The binder covers a patch of loops, strands and short helical stretches on an Erwinia oxidoreductase, where aromatic and aliphatic side chains lie among acidic ones. It is a 68-residue minibinder that meets this surface mainly with its strands and a loop.

Target sequence: MTKLIFILLIALPSWVLANNDSFTLINNNQTFQVTTADLESFPSHDIKTSTNFTPACNFSGALVSDFVRKYNIDTNSKFKIFALDDYSYTVPVNELIKYHALLAYKKDNKYMEIASLGPFATIFPKDDVPELQNLDIDAKTVWMIKSIEVEK

Starting binder: MTIVEQVAAELRRRLSAEGLEVLAFQILDNQLPDGTPDPDVDEYGARVLVVDRAGRYETRRLLIRKQQ

A model of the two together, with the target as the first chain:
């Protein structure tokens, strides 16, 4: 009658538990945290494209169309997208949907980090769609996303 | 030479003098470093990711004059 149940509870450092990547979504004065896991709950889509930074690589992410449906975002609105370095750009939601843009979280099957311009980016199929091959689309390809604010 | 090649060469020239390696950059047409449009500026904005010899990442904002 000796069952030795030894439960070893190892307290992990809090900084390890805080390494879960997310961005803030602000919609109708409500604030949501959108994690990588939340984006992975949508069907994963790939865009193979070059950028003004990189040769062709494969980006994986959620379609913006699926994201806006889940969060009940008005498709006539705009995303004001803020990056970790305080860069921002405003993109019409209908444009992101029209061109099947992604909220990307992987580059070449690796989770994106700062060195790969992550943790999140908006990605357009630039190489496959000639009208996207311009500086305005490059500005709308927002790297290192910190937050998205939905504007009217 | 393309706009991308011109900007890349200038960024590497200016930032290597500070001991910084350019990992990536984004060209911003007619924008100030804070991202607001300025149609009277005859320069490209560049948002640049760099790394120093200690492996520390930093972003920089530079203005690169448009070539004639």
């Amino acid at each position: 009658m000796t069952k030795l149940i030894f439960i070893l509870l190892i307290a992990l450092p809090s900084w390890v538990l805080a390494n879960n990547d997310s961005f803030t979504l602000i919609n109708n004065n409500q604030t949501f945290q959108v994690t990588t896991a939340d984006l992975e709950s949508f069907p994963s889509h790939d865009i193979k494209t070059s950028t003004n930074f990189t040769p062709a690589c494969n980006f994986s992410g959620a379609l913006v169309s699926d994201f806006v449906r889940k969060y009940n975002i008005d498709t006539n609105s705009k995303f004001k997208i803020f990056a970790l370095d305080d860069y921002s750009y405003t993109v019409p939601v209908n444009e992101l949907i029209k061109y099947h843009a992604l909220l990307a979280y992987k580059k070449d099957n690796k989770y994106m980090e700062i060195a790969s311009l992550g943790p999140f980016a908006t990605i357009f199929p630039k190489d496959d769609v000639p009208e996207l091959q311009n500086l305005d689309i490059d500005a709308k390809t927002v790297w290192m996303i910190k937050s998205i604010e939905v504007e009217k | 030479m393309t706009i991308v090649e011109q900007v890349a060469a200038e960024l590497r020239r200016r930032l290597s003098a500070e001991g910084l390696e350019v990992l990536a950059f984004q060209i911003l047409d007619n924008q100030l470093p804070d991202g607001t449009p300025d149609p009277d500026v005859d320069e490209y904005g560049a948002r640049v990711l760099v790394v120093d010899r200690a492996g520390r990442y930093e972003t920089r904002r530079l203005l690169i004059r448009k070539q004639q």

All structures and binding outcomes here are computer predictions, not measurements.

## Mutant 1

Is the R47V mutant worse at binding the target than the starting design?

Result: Yes, it is predicted to be worse. The binder's Arg47, on its second strand, forms a salt bridge with the target's Asp85 and lies against Tyr87. Valine has neither the charge nor the reach, which may be why the mutant has no reliable placement on the target.

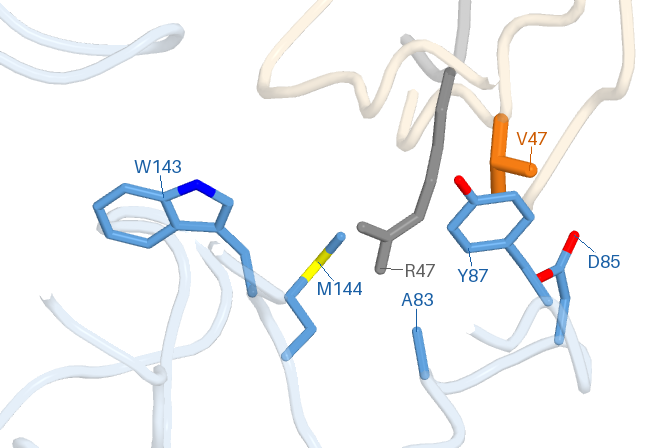
R47V, with the old side chain gray, the new one orange and target residues, including Asp85 and Tyr87, blue. Throughout, dashed lines are the polar contacts of just the one model drawn; a bond that most other predictions lack is treated as absent in the text.

## Mutant 2

How does R47Q alter the interaction between binder and target?

Result: The predicted interaction is diminished. Glutamine is longer than valine and can form hydrogen bonds, yet the binding arrangement is again uncertain. Polarity alone seems a poor replacement for a positive charge facing the target's Asp85.

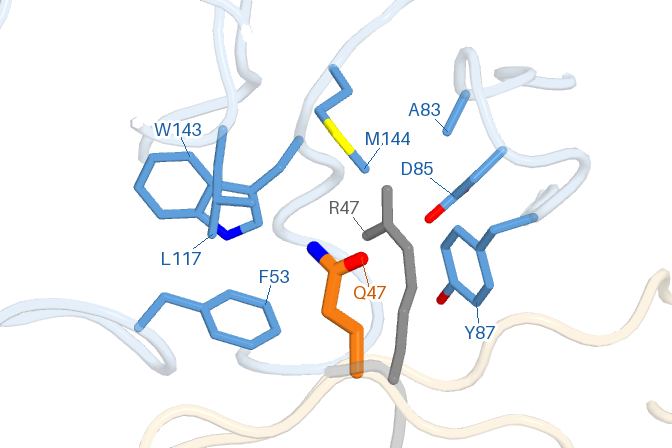
R47Q beside the target's Asp85, Tyr87 and Trp143.

## Mutant 3

Would you call V22I a gain or a loss for binding?

Result: Seemingly a gain, as modelled. Val22, on the binder's first strand, has no stable contact with the target, whereas isoleucine reaches the target's Phe53. Its extra carbon probably helps cover the nonpolar ring.

Elsewhere, binder Arg47 trades packing against the target's Asp85 for Trp143 while keeping its salt bridge. Binder Thr59 gains a hydrogen bond to Asp85, and binder Ala24 leaves Phe53. This mutant becomes the best design so far.

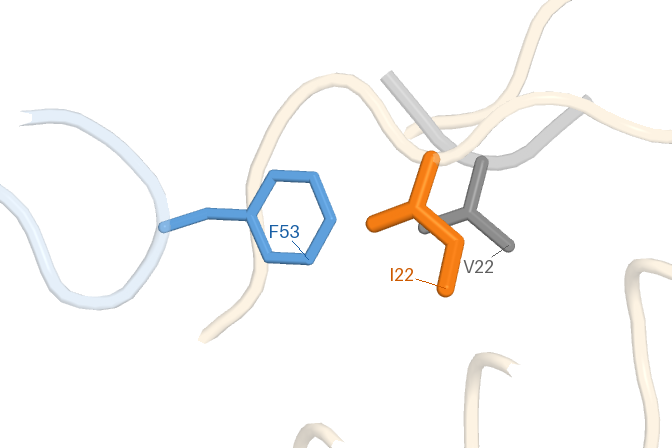
V22I beside the target's Phe53.

## Mutant 4

Does F25W+Y57H sacrifice binding strength?

Result: Yes, predicted strength is sacrificed. Phe25, on the binder's first strand, rests against the target's Asn52 and Phe53, and its backbone hydrogen-bonds to Asn52. Tryptophan keeps the packing but loses that bond, perhaps because its bulk shifts the strand. On the third strand, histidine touches the target's Ile114 and Ala115, as Tyr57 does. Binder Val4 also leaves Asn52, while binder Thr59 picks up the target's Met144. Either change could be responsible.

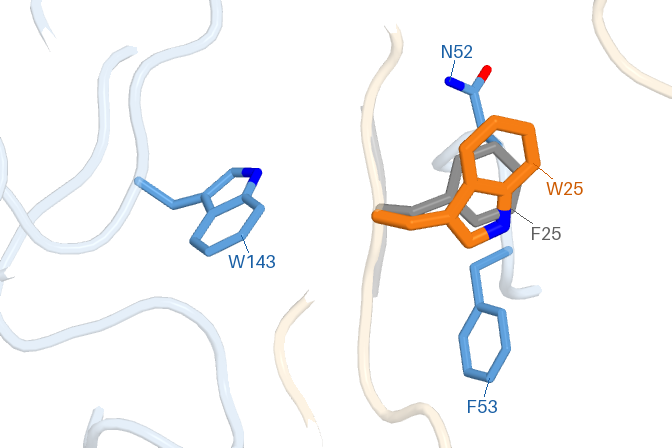
F25W with the target's Asn52, Phe53 and Trp143.

## Mutant 5

How would you characterise the binding outcome of R12Y+R47Y?

Result: Predicted binding is severely impaired. In the best design so far, Arg12 on the binder's helix lies against the target's Phe53. Binder Arg47 pairs with the target's Asp85, contacts Tyr87 and Trp143, and hydrogen-bonds to the Trp143 backbone. With both tyrosines, no dependable complex emerges. Losing the salt bridge is a likely cause, though R12Y may add to the cost.

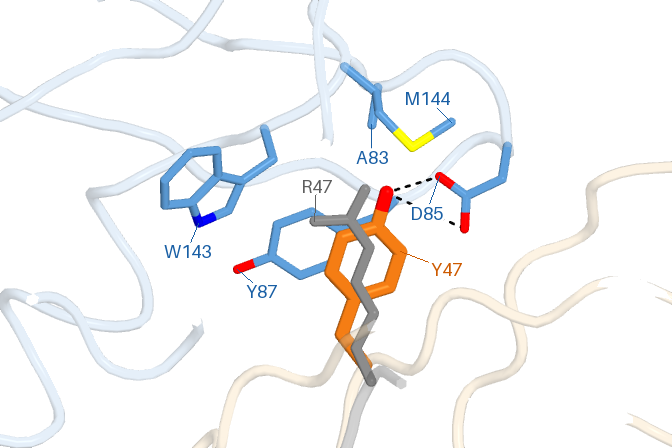
R47Y with the target's Asp85, Tyr87 and Trp143.

## Mutant 6

Consider I22V+F25Y. Does it raise, lower or preserve binding?

Result: It lowers predicted binding sharply. Binder Ile22 and Phe25 both touch the target's Phe53. The mutant shortens the first and adds a hydroxyl to the second, which could be costly to bury without a hydrogen-bond partner. Its position on the target is too uncertain to confirm that.

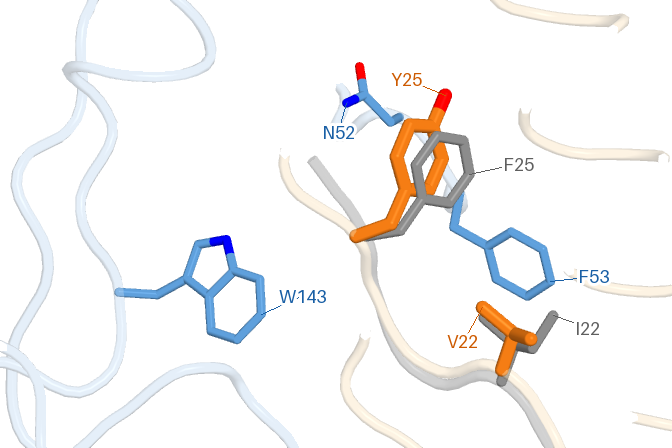
I22V+F25Y, laid onto the earlier design's pose, with the target's Asn52, Phe53 and Trp143.

## Mutant 7

Is I22V+Q67P worse at binding than the best design so far?

Result: Yes, it is computed to be worse. Binder residue 22 still touches the target's Phe53 as valine, and residue 67, in the binder's tail, makes no lasting contact as glutamine or proline. The contacts do not explain the loss, although it agrees with isoleucine's earlier advantage over valine.

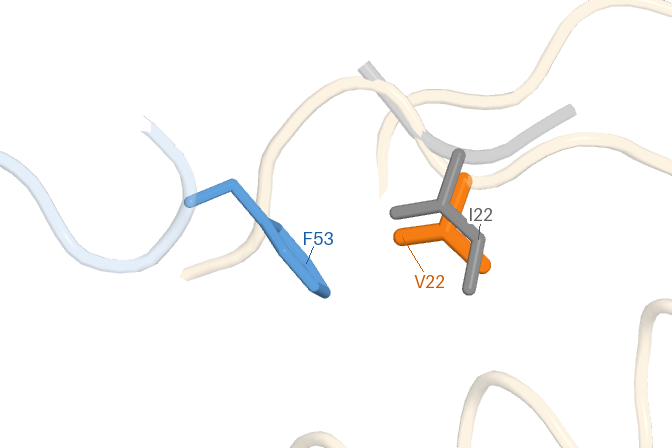
I22V beside the target's Phe53.

## Mutant 8

What does F25M+R47A do to the interaction?

Result: The modelled interaction is greatly diminished, with no trustworthy binding arrangement. Methionine replaces the binder's rigid ring beside the target's Asn52 and Phe53 with a flexible chain, and alanine removes the charged partner of the target's Asp85. The other Arg47 mutants make alanine a suspect, but the effects cannot be separated.

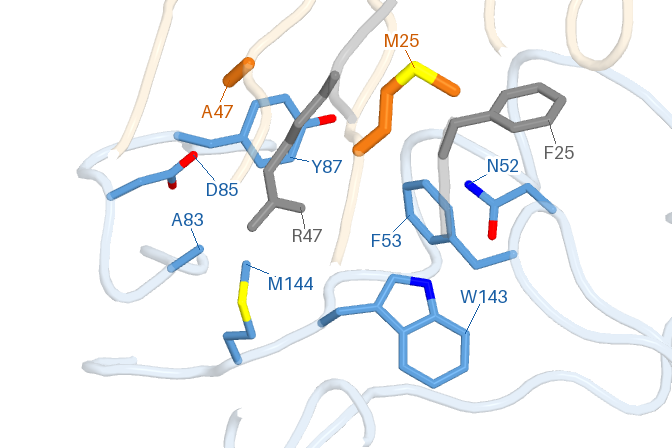
F25M+R47A with the target's Asn52, Phe53, Asp85, Tyr87 and Trp143.

## Mutant 9

In your view, is Q31F a gain or a loss for binding?

Result: A gain, the prediction suggests. Gln31, in the loop after the binder's first strand, only grazes the target's Leu135 and Asp136. Phenylalanine settles against both of these helical residues, and its ring plausibly suits the leucine better than a polar amide does. Phe31 joins Ile22 in the best design so far.

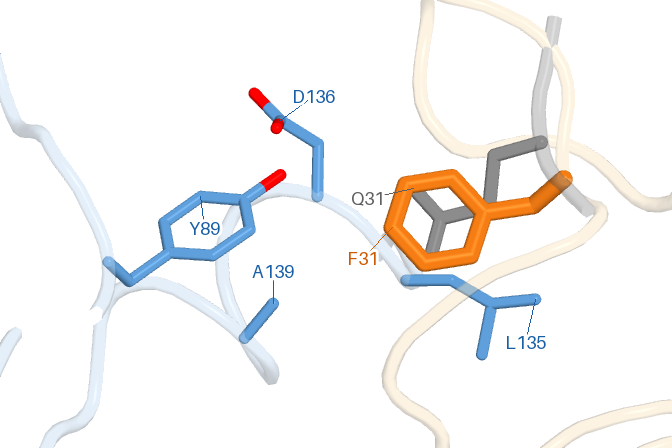
Q31F with the target's Tyr89, Leu135, Asp136 and Ala139.

## Mutant 10

Does Q26H+P37Y give up binding strength?

Result: Yes, a great deal of predicted strength is lost. Gln26, on the binder's first strand, hydrogen-bonds to the backbone of the target's Asp138 and Thr141 and leans on Trp143. Pro37, in a binder loop, just brushes the target's Leu135. Histidine may fail to reproduce the amide's bonds, and losing proline may loosen the loop, but the mutant cannot be placed well enough to tell.

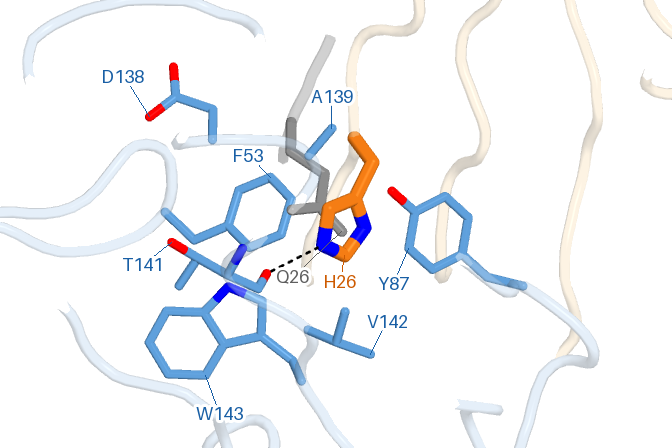
Q26H with the target's Asp138, Thr141 and Trp143.

## Mutant 11

What is the binding outcome of L28I+Y57E?

Result: Impaired binding is predicted. Binder loop residue 28 stays against the target's Tyr87. At binder position 57, glutamate keeps the target's Ala115 but loses Ile114, and a carboxylate seems a poor cover for these nonpolar residues. Meanwhile, binder Ala24 gains contact with the target's Phe53 as binder Arg12 loses it, and binder Phe31 reaches the target's Ala139. Neither change is tested alone.

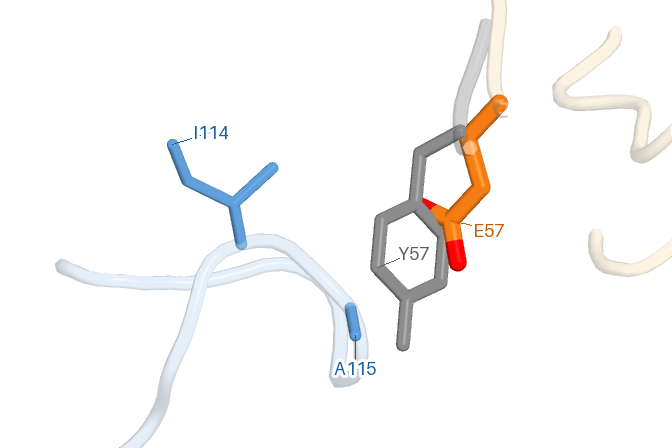
Y57E beside the target's Ile114 and Ala115.

## Mutant 12

Consider L28I+G45P. Is binding raised, lowered or preserved?

Result: Predicted binding is raised substantially. Binder Ile28 keeps leucine's contact with the target's Tyr87, and binder Phe31 again reaches the target's Ala139. Position 45, on the binder's second strand, has no consistent target contact before or after.

These contacts hardly explain so large a gain. Replacing flexible glycine with proline may hold the binder in a suitable shape, and isoleucine may offer a benefit that Y57E masks in the previous mutant. The credit goes to the pair, and both changes are carried forward.

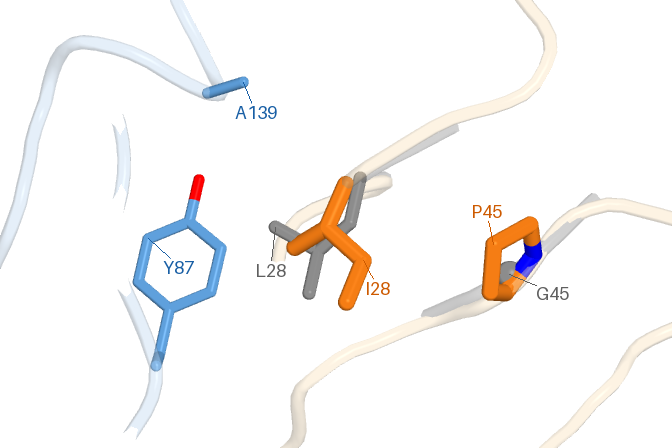
L28I+G45P with the target's Tyr87 and Ala139.

## Mutant 13

Does I28L+F31L bind worse than the best design so far?

Result: Yes, far worse in the prediction, which leaves its placement unresolved. One change restores leucine at the binder position facing the target's Tyr87. The other removes the ring spanning the target's Leu135, Asp136 and Ala139. Both positions remain hydrophobic, so shape and size appear to matter in this loop.

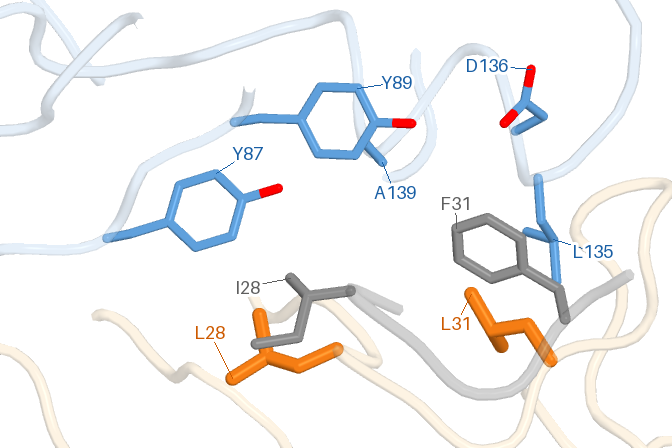
I28L+F31L with the target's Tyr87, Leu135, Asp136 and Ala139.

## Mutant 14

How does F31Y+Y57E affect the interaction?

Result: The computed interaction is much diminished, and no clear binding mode remains. Tyrosine adds a hydroxyl to the binder ring facing the target's Leu135 and Ala139, while glutamate replaces the ring covering the target's Ile114 and Ala115. Added polarity at either nonpolar spot could explain the loss.

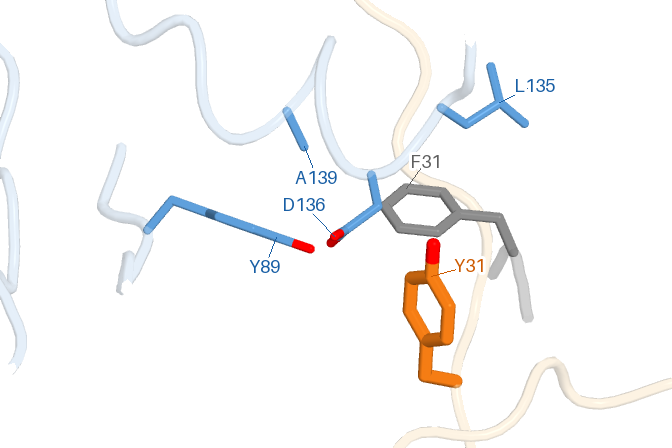
F31Y, laid onto the earlier design's pose, with the target's Tyr89, Leu135, Asp136 and Ala139.

## Mutant 15

Would you judge R47H a gain or a loss for binding?

Result: Seemingly a large loss, as modelled, with no convincing fit to the target. Histidine is shorter than arginine and mostly uncharged at neutral pH, so it probably cannot link the target's Asp85 to the Trp143 backbone. As a lone change, it shows that the improved design still depends on Arg47.

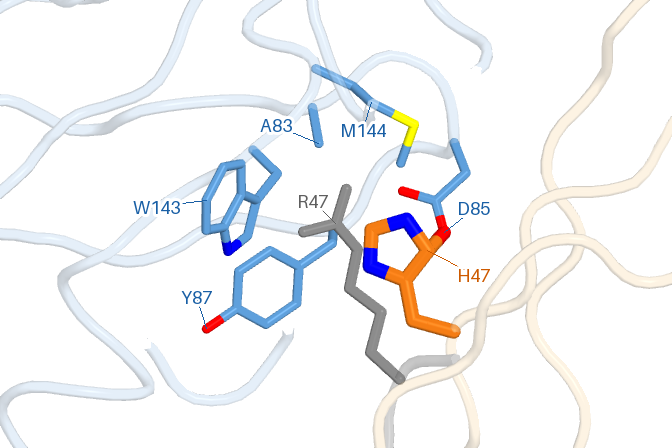
R47H with the target's Asp85, Tyr87 and Trp143.

## Mutant 16

Does I28K+Y57I cost binding strength?

Result: Yes, predicted strength falls. Binder Lys28 still touches the target's Tyr87, and binder Ile57 still meets the target's Ile114 and Ala115. Binder Arg61 even gains a hydrogen bond to the backbone of the target's Asp85. The contacts leave the loss unexplained, though a flexible, charged lysine or a smaller residue at 57 may pack less well.

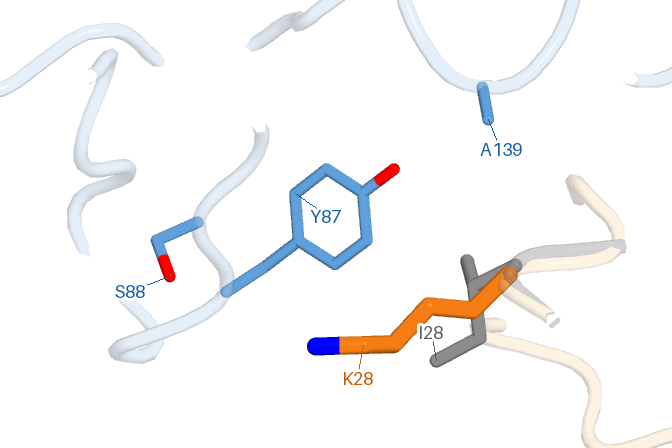
I28K with the target's Tyr87, Ser88 and Ala139.

## What the predictions favor

The best design overall is mutant 12, carrying V22I+L28I+Q31F+G45P, and it is predicted to bind far better than the starting design.

Final binder: MTIVEQVAAELRRRLSAEGLEILAFQIIDNFLPDGTPDPDVDEYPARVLVVDRAGRYETRRLLIRKQQ

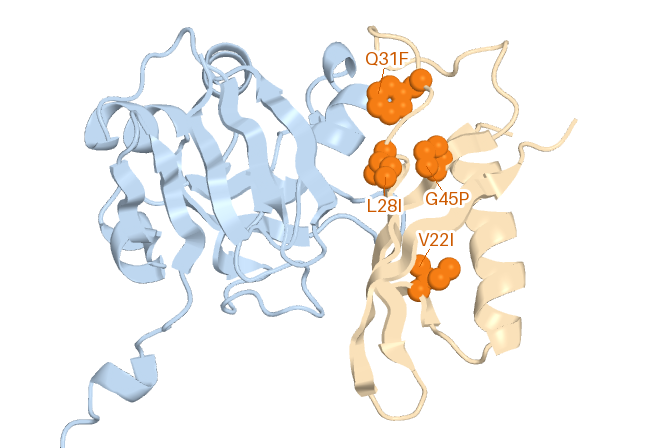
The final complex, with the target pale blue, the binder pale orange and the side chains that differ from the start as orange spheres.

The clearest preference is for arginine at binder position 47, pairing with the target's Asp85 beside Tyr87 and Trp143. Valine, glutamine and histidine each lower predicted binding on their own. Binder Gln26 supplies hydrogen bonds to the target's backbone and also seems worth keeping, though it is replaced only in a double mutant.

Around these polar contacts, the predictions favor well-fitted nonpolar side chains. Single changes support binder Ile22 against the target's Phe53 and binder Phe31 against its Leu135. Paired changes point, less firmly, to binder Phe25 by the target's Asn52 and Phe53, binder Tyr57 over its Ile114 and Ala115, and binder Ile28 on its Tyr87, together with Pro45 within the binder. They argue against removing the charge at 47, adding charge at 28 or 57, and resizing or adding hydroxyls to the rings at 25 and 31.